How can an antibody grip a surface crowded with carboxylates? Acidic side chains are costly to pull out of water without partners, and on this target, a galactosyldiacylglycerol synthase from Bacteroidota (possibly a single domain), they surround a few aromatic and aliphatic groups. None of these binders has been made or assayed, so all structures and outcomes are computed.

Target sequence: MVKIFDLESDQFIVDLTDEEFAALAEALEEDSIGDVDYYLHVTDVEFIEEQGTSVSLIAKLKAMLEGREDREIRFQRM

Starting antibody Fv: VH: EVQLLESGGGLVQPGGSLRLSCAASGFTYRIYTMSWVRQAPGKGLEWVSAIRQRRGTTYYADSVKGRFTISRDNSKNTLYLQMNSLRAEDTAVYYCAKGHRHSGAFFFWGQGTLVTVSS VL: DIQMTQSPSSLSASVGDRVTITCRASQSVSIWLNWYQQKPGKAPKLLIYAGSYRASGVPSRFSGSGSGTDFTLTISSLQPEDFATYYCQQGRTPPWTFGQGTKVEIK

Computed backbone of the complex, before any changes:
């Protein structure tokens, strides 16, 4: 389980499974070991959706954006 | 605010070399792709080269492959284009541009620097 | 490489007119089509990205539509400041190729 928080406010947003998190990290071209904060843009969500990713992950990504064009997030492994 | 400032353009003879610089500010370097886009006088836009900020993967248009090298210095937040074996058809205004990972779009542009390749 | 063909090459229109510019890709680019405005002596400015997203600060009279191979930029009510050359550009696959441009002249 990986918890996702808003980087600025530290508000909890959503939990990702390890599989969901790995898919997100790959799509954002991030090193899953080295970085604890990410930049998510609406075009990243469009790209991930185009890859045929699970409906669950897409719904969570849209929830992370909350209608914004972009958001900075951080994660915490459990 | 994002700011991009190109420098290093000038007049050079065919076969010569030139290095362009693009000073970047107002964003973190690891969440975007940086590109060089050129425009010959009176002509359209041509993408030249790109580097992915995080992974460092480089891309080149066929017209410049093997002659141009894109690189960056993260400590100076600066993008470079080393241009070797210059030809008359390389004459253009060269723009530095910032994009995101997946849209291929160029969200921010510098003012451009002119490179003239002439005898 | 994906070739991008714009139509028309140039047009002349009056203030208040609805203007459309089309862009055709030689193969599908999904939604990954971007539009730029360029005025003489200036750098290009992004108007529309990923088919239909309007870039920050771009007036609502600019809109983009289409997917796959056929895309349209629409200016719903042409203004004097819209005199410029417009470029489409596919963002799906390197090389990120541009259309040849469409020059819009205000009558």
């Amino acid at each position: 389980m990986v918890k996702i928080f808003d980087l600025e406010s530290d508000q909890f947003i959503v939990d990702l499974t390890d599989e969901e998190f790995a898919a997100l990290a790959e799509a954002l071209e991030e090193d899953s070991i080295g970085d604890v904060d990410y930049y998510l843009h609406v075009t990243d969500v469009e790209f991930i959706e185009e890859q045929g990713t699970s409906v669950s992950l897409i719904a969570k990504l849209k929830a992370m954006l909350e209608g914004r064009e972009d958001r900075e997030i951080r994660f915490q492994r459990m | 605010e994002v700011q991009l400032l190109e420098s290093g353009g000038g007049l050079v003879q065919p076969g010569g070399s030139l290095r362009l610089s693009c000073a970047a500010s107002g964003f973190t370097y690891r969440i975007y792709t940086m590109s060089w886009v050129r425009q010959a006088p009176g002509k359209g836009l041509e993408w030249v080269s790109a580097i992915r900020q995080r992974r460092g993967t480089t891309y080149y248009a066929d017209s410049v492959k093997g002659r141009f090298t894109i690189s960056r210095d993260n400590s100076k937040n600066t993008l470079y284009l080393q241009m070797n074996s210059l030809r008359a058809e390389d004459t253009a205004v060269y723009y530095c541009a910032k994009g995101h990972r997946h849209s291929g779009a160029f969200f921010f542009w510098g003012q451009g620097t002119l490179v003239t390749v002439s005898s | 490489d994906i070739q991008m063909t714009q139509s028309p090459s140039s047009l002349s229109a009056s203030v208040g007119d609805r203007v459309t510019i089309t862009c055709r890709a030689s193969q599908s680019v999904s939604i990954w089509l971007n539009w730029y405005q360029q005025k003489p002596g200036k750098a290009p400015k992004l108007l529309i990205y990923a088919g239909s997203y309007r870039a920050s600060g771009v007036p609502s009279r600019f809109s983009g539509s289409g997917s796959g191979t056929d895309f349209t930029l629409t200016i719903s009510s042409l203004q004097p400041e819209d005199f410029a050359t417009y470029y489409c550009q596919q963002g799906r696959t390197p090389p990120w190729t541009f259309g040849q441009g469409t020059k819009v002249e205000i009558k």

HC and LC mark the binder's heavy and light chains, each numbered sequentially. Every round modifies the incumbent, the best design so far, and is compared with it.

## Round 1: CDR-H1

Q: HC I31 rests against target Y39, while HC Y32 has no steady contact. Is HC I31->L + Y32->F predicted to be deleterious to binding?

A: No, it is predicted to be advantageous, and both mutations stay. HC L31 packs against target D37, Y39 and E72, HC F32 meets target Y39, and HC Q53 gains hydrogen bonds. Broader nonpolar packing may help, though neither mutation can be credited alone.

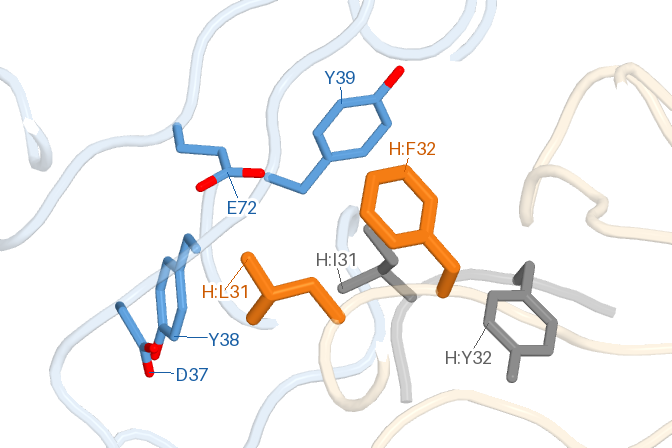
HC I31->L + Y32->F near target D37, Y38, Y39 and E72, with old side chains gray, new ones orange and target residues blue. Here and below, any dashes link polar atoms that lie close in one sampled model; only those that persist from model to model count as bonds in the text.

## Round 2: CDR-H3

Q: HC A105 makes no lasting target contact. How would you characterise the predicted effect of HC A105->I?

A: Favourable: modelled binding improves, and the mutation is kept. The isoleucine only grazes target T43, which explains little. It may instead help shape the loop, where HC H100 now packs against target D44.

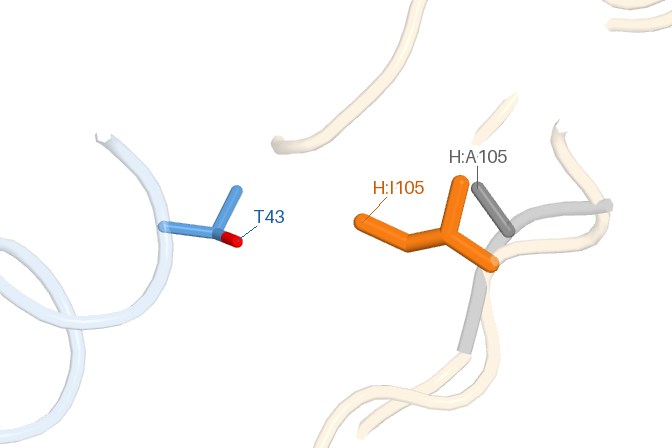
HC A105->I beside target T43.

## Round 3: Two heavy-chain loops

Q: HC F32 touches target Y39. HC R101 forms salt bridges with target E30 and D44, packs against L28 and hydrogen-bonds to the Y39 backbone. Does the modelled HC F32->W + R101->Y variant hold on more tightly?

A: Seemingly not; its predicted grip loosens, and the incumbent stays. HC W32 still meets target Y39, but HC Y101 merely brushes target E29. Losing a cation between acids is the likelier cause, though it is not tested separately.

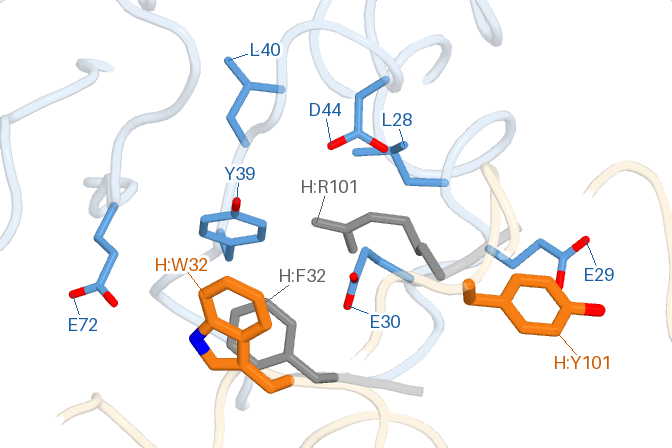
HC F32->W + R101->Y with target L28, E29, E30, Y39, D44 and E72.

## Round 4: CDR-H2

Q: HC R54 pairs with target E30, D35 and D37 and hydrogen-bonds to the D37 backbone. Is HC R54->K likely to make the binder stickier?

A: No, it is predicted to be less sticky and is dropped. Lysine keeps most contacts but loses the salt bridge to target D35. Since the charge is unchanged, shape and hydrogen-bond geometry probably matter here.

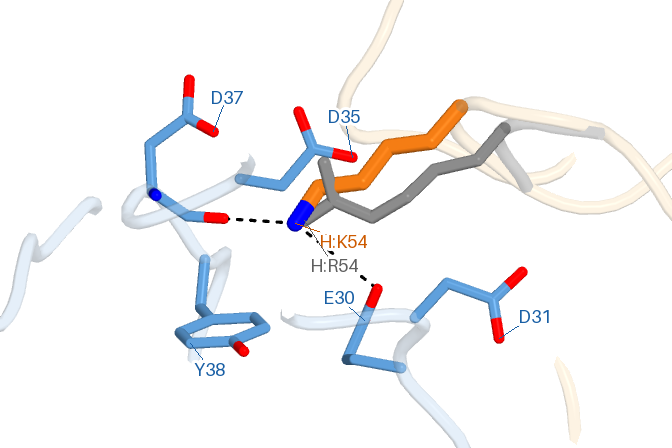
HC R54->K among target E30, D31, D35, D37 and Y38.

## Round 5: HC 31 and 107

Q: HC L31 packs against target Y39, and HC F107 against target H41. Is HC L31->I + F107->P expected to harm binding?

A: Yes, the predicted harm is large, and the pair is discarded. Neither new residue keeps a steady contact, and HC H100 loses target Y39 and D44. Proline may distort CDR-H3, although the isoleucine could share the blame.

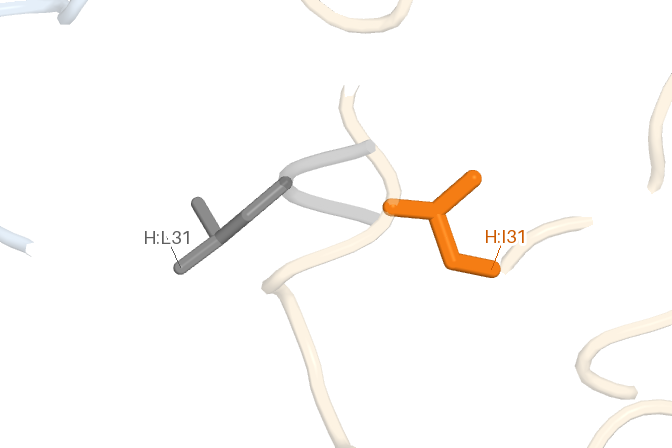
HC L31->I, with the old binder laid onto the new pose and no target residue near enough to draw.

## Round 6: Two light-chain loops

Q: LC S30 hydrogen-bonds to target E50, and LC A50 skims target T43. What is the computed effect of LC S30->D + A50->V?

A: Very unfavourable: predicted binding suffers greatly, and neither is kept. LC V50 packs against target T43, but LC D30 puts a carboxylate beside target E50. Repulsion in place of a hydrogen bond plausibly dominates.

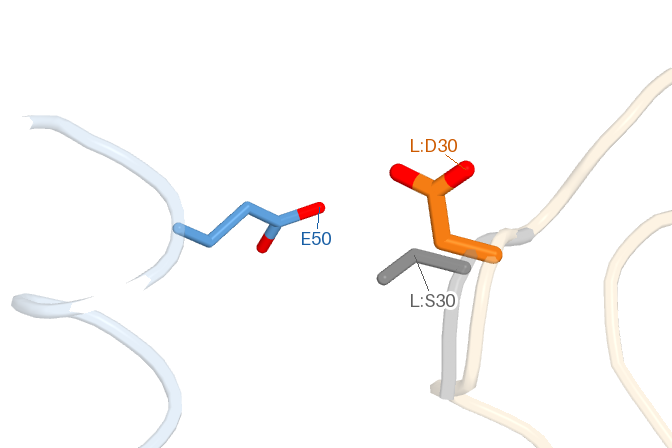
LC S30->D next to target E50.

## Round 7: CDR-L1

Q: LC W32 lies against target T43, E46 and F47 and hydrogen-bonds to E50. Does the LC W32->M model grip more tightly?

A: Seemingly not; its predicted hold is far looser, so tryptophan remains. Methionine makes only glancing contact with target T43. A flexible chain probably cannot replace a flat ring against this helix.

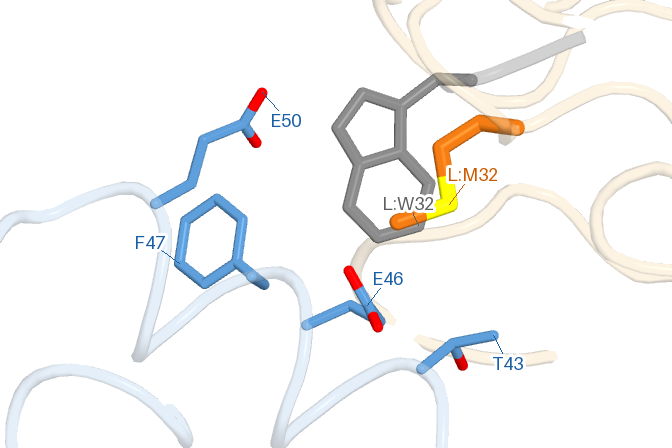
LC W32->M facing target T43, E46, F47 and E50.

## Round 8: Both chains

Q: HC R54 pairs with target E30, D35 and D37, while LC W32 contacts target T43, E46, F47 and E50. Is HC R54->H + LC W32->F likely to add stickiness?

A: Yes, it is predicted to be stickier and becomes the incumbent. HC H54 forms no salt bridges, but packs against target D35 and hydrogen-bonds to the D37 side chain and backbone. LC F32 retains only target F47. Those losses leave the gain hard to explain or apportion, though both sites keep a flat group that may suit them.

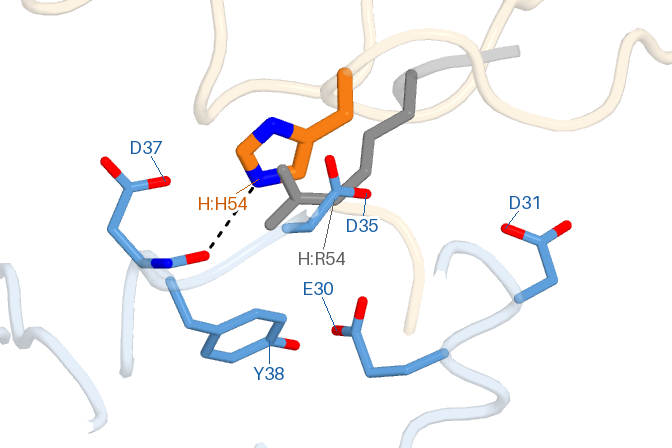
HC R54->H with target E30, D31, D35, D37 and Y38.

## Round 9: HC 59

Q: HC Y59 has no regular contact with the target. Is HC Y59->V deleterious in the prediction?

A: No, it is about neutral for predicted binding, and the incumbent stands. Valine makes no steady contact either, which probably explains the tolerance.

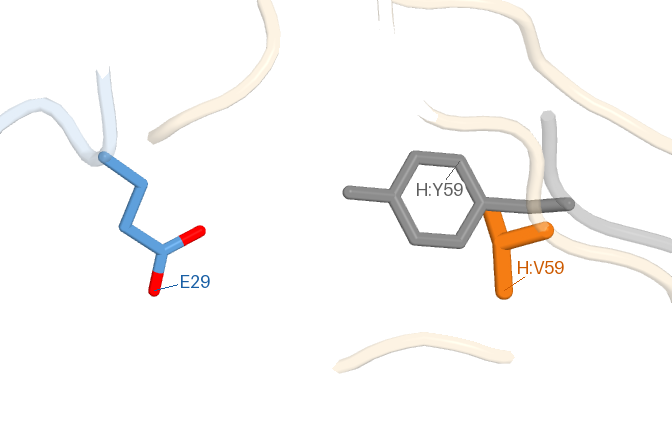
HC Y59->V, shown with target E29.

## Round 10: HC 31

Q: HC L31 now packs against target D37, Y38 and E72. How would you describe the modelled effect of HC L31->V?

A: Unfavourable: predicted binding suffers, so leucine stays. Valine touches the same residues plus target Y39, but HC R52 and H102 lose hydrogen bonds to the target L28 backbone. Branching close to the backbone, as in isoleucine, may seat the loop less well.

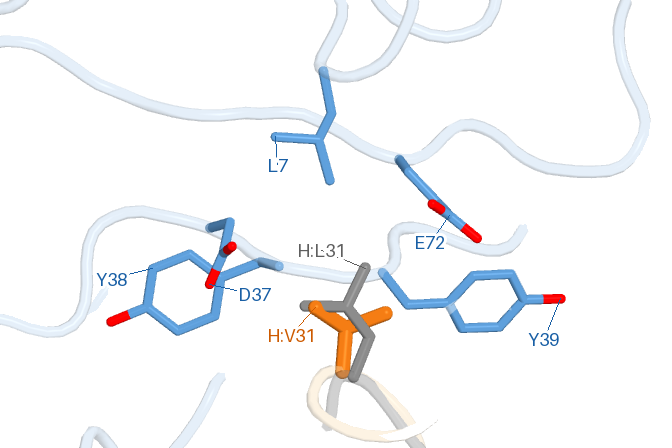
HC L31->V amid target L7, D37, Y38, Y39 and E72.

## Round 11: HC 53 and 54

Q: HC Q53 lightly touches target E30 and Y38, and HC H54 engages target D35 and D37. Does HC Q53->R + H54->K tighten the computed hold?

A: Seemingly not; the predicted grip slackens, and the pair is set aside. HC R53 bridges to target E30, D35 and D37, and HC K54 to D37. Lysine may again fit poorly, or the neighbouring cations may compete for the same acids.

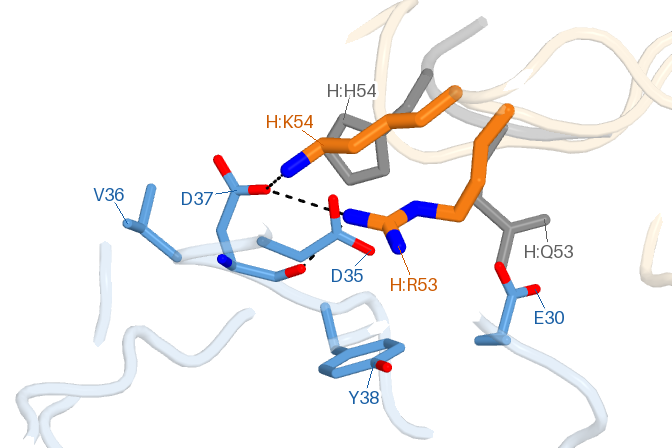
HC Q53->R + H54->K near target E30, D35, V36, D37 and Y38.

## Round 12: CDR-H1 and CDR-L1

Q: HC R30 forms a salt bridge with target D37, and LC F32 rests on target F47. Is HC R30->I + LC F32->D likely to make a stickier binder?

A: No, it is predicted to be far less sticky and is abandoned. The variant cannot be placed reliably, so its contacts are unknown. Removing a cation and replacing a ring with an acid could each hurt on this acidic surface.

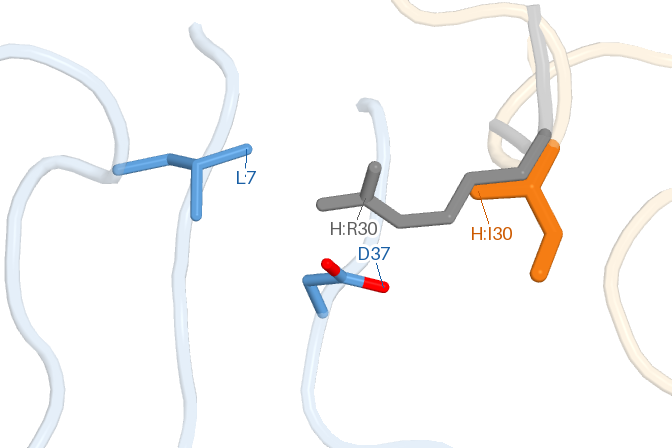
HC R30->I with target L7 and D37, the variant laid onto the earlier design's pose.

## Round 13: HC 100

Q: HC H100 packs against target Y39 and H41 and hydrogen-bonds to D44. Is HC H100->Y predicted to damage binding?

A: Yes, the predicted damage is severe, and histidine stays. Tyrosine keeps the packing and hydrogen-bonds to target H41 and T43 instead of D44, while HC H102, S103 and F107 each lose contact. The larger ring may displace its neighbours.

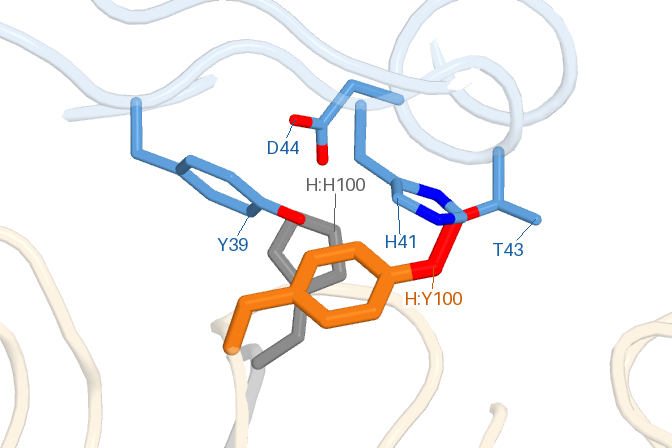
HC H100->Y against target Y39, H41, T43 and D44.

## Round 14: HC 100 and 107

Q: HC H100 and F107 both lean on target Y39 and H41, with the histidine also bonded to target D44. Characterise the expected effect of HC H100->R + F107->D.

A: Strongly unfavourable: predicted binding falls sharply, and the incumbent holds. HC R100 keeps the packing but misses target D44, and HC D107 finds no steady partner. Extra bulk at the first site and a lost ring at the second may both contribute.

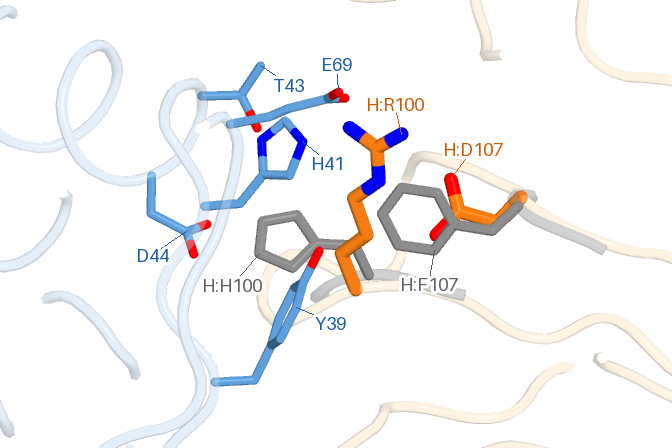
HC H100->R + F107->D with target Y39, H41, T43, D44 and E69.

## Round 15: LC 31 and 49

Q: LC I31 packs against target E46. Framework residue LC Y49 covers target H41, T43 and E69 and hydrogen-bonds to E69. Does the modelled LC I31->V + Y49->H variant cling more tightly?

A: Seemingly not; its predicted grip weakens, and neither mutation is adopted. LC V31 scarcely reaches target E46, LC H49 retains only target E69, and LC Y53 loses its hydrogen bond to target E46. The smaller side chains probably leave gaps.

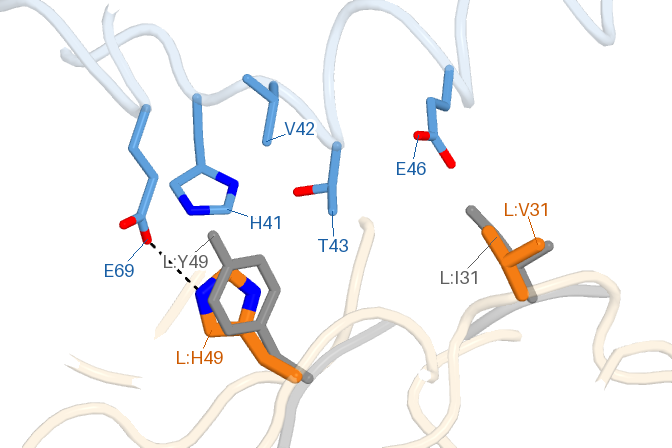
LC I31->V + Y49->H near target H41, V42, T43, E46 and E69.

## What this target wants

The best design, from round 8, carries HC I31->L + Y32->F + R54->H + A105->I + LC W32->F. It is predicted to bind far better than the start, with a confidently modelled interface.

Final sequence: VH: EVQLLESGGGLVQPGGSLRLSCAASGFTYRLFTMSWVRQAPGKGLEWVSAIRQHRGTTYYADSVKGRFTISRDNSKNTLYLQMNSLRAEDTAVYYCAKGHRHSGIFFFWGQGTLVTVSS VL: DIQMTQSPSSLSASVGDRVTITCRASQSVSIFLNWYQQKPGKAPKLLIYAGSYRASGVPSRFSGSGSGTDFTLTISSLQPEDFATYYCQQGRTPPWTFGQGTKVEIK

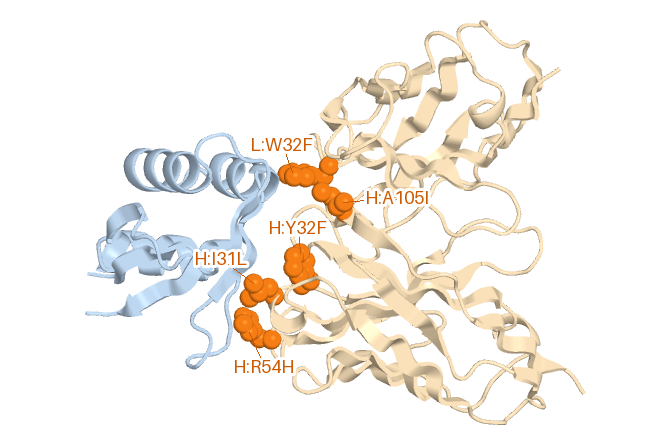
The final complex, with the target pale blue, the binder pale orange and side chains that differ from the start as orange spheres.

The predictions favor rings against the target's rings: HC F32, H100 and F107 and LC Y49 around target Y39 and H41, and HC H102 and LC F32 on target F47. They also favor leucine at HC 31, isoleucine at HC 105 and a flat hydrogen-bonding group at HC 54.

Cations meet the surrounding acids, with HC R30 at target D37, HC R52 and R101 at target E29, and LC R92 at target E50. Yet extra salt bridges do not guarantee better predicted binding. The models argue against new acids at the interface, lysine at HC 54, bulkier residues at HC 100, and losing the ring at LC 32 or HC 107, though several of these lessons rest on paired mutations.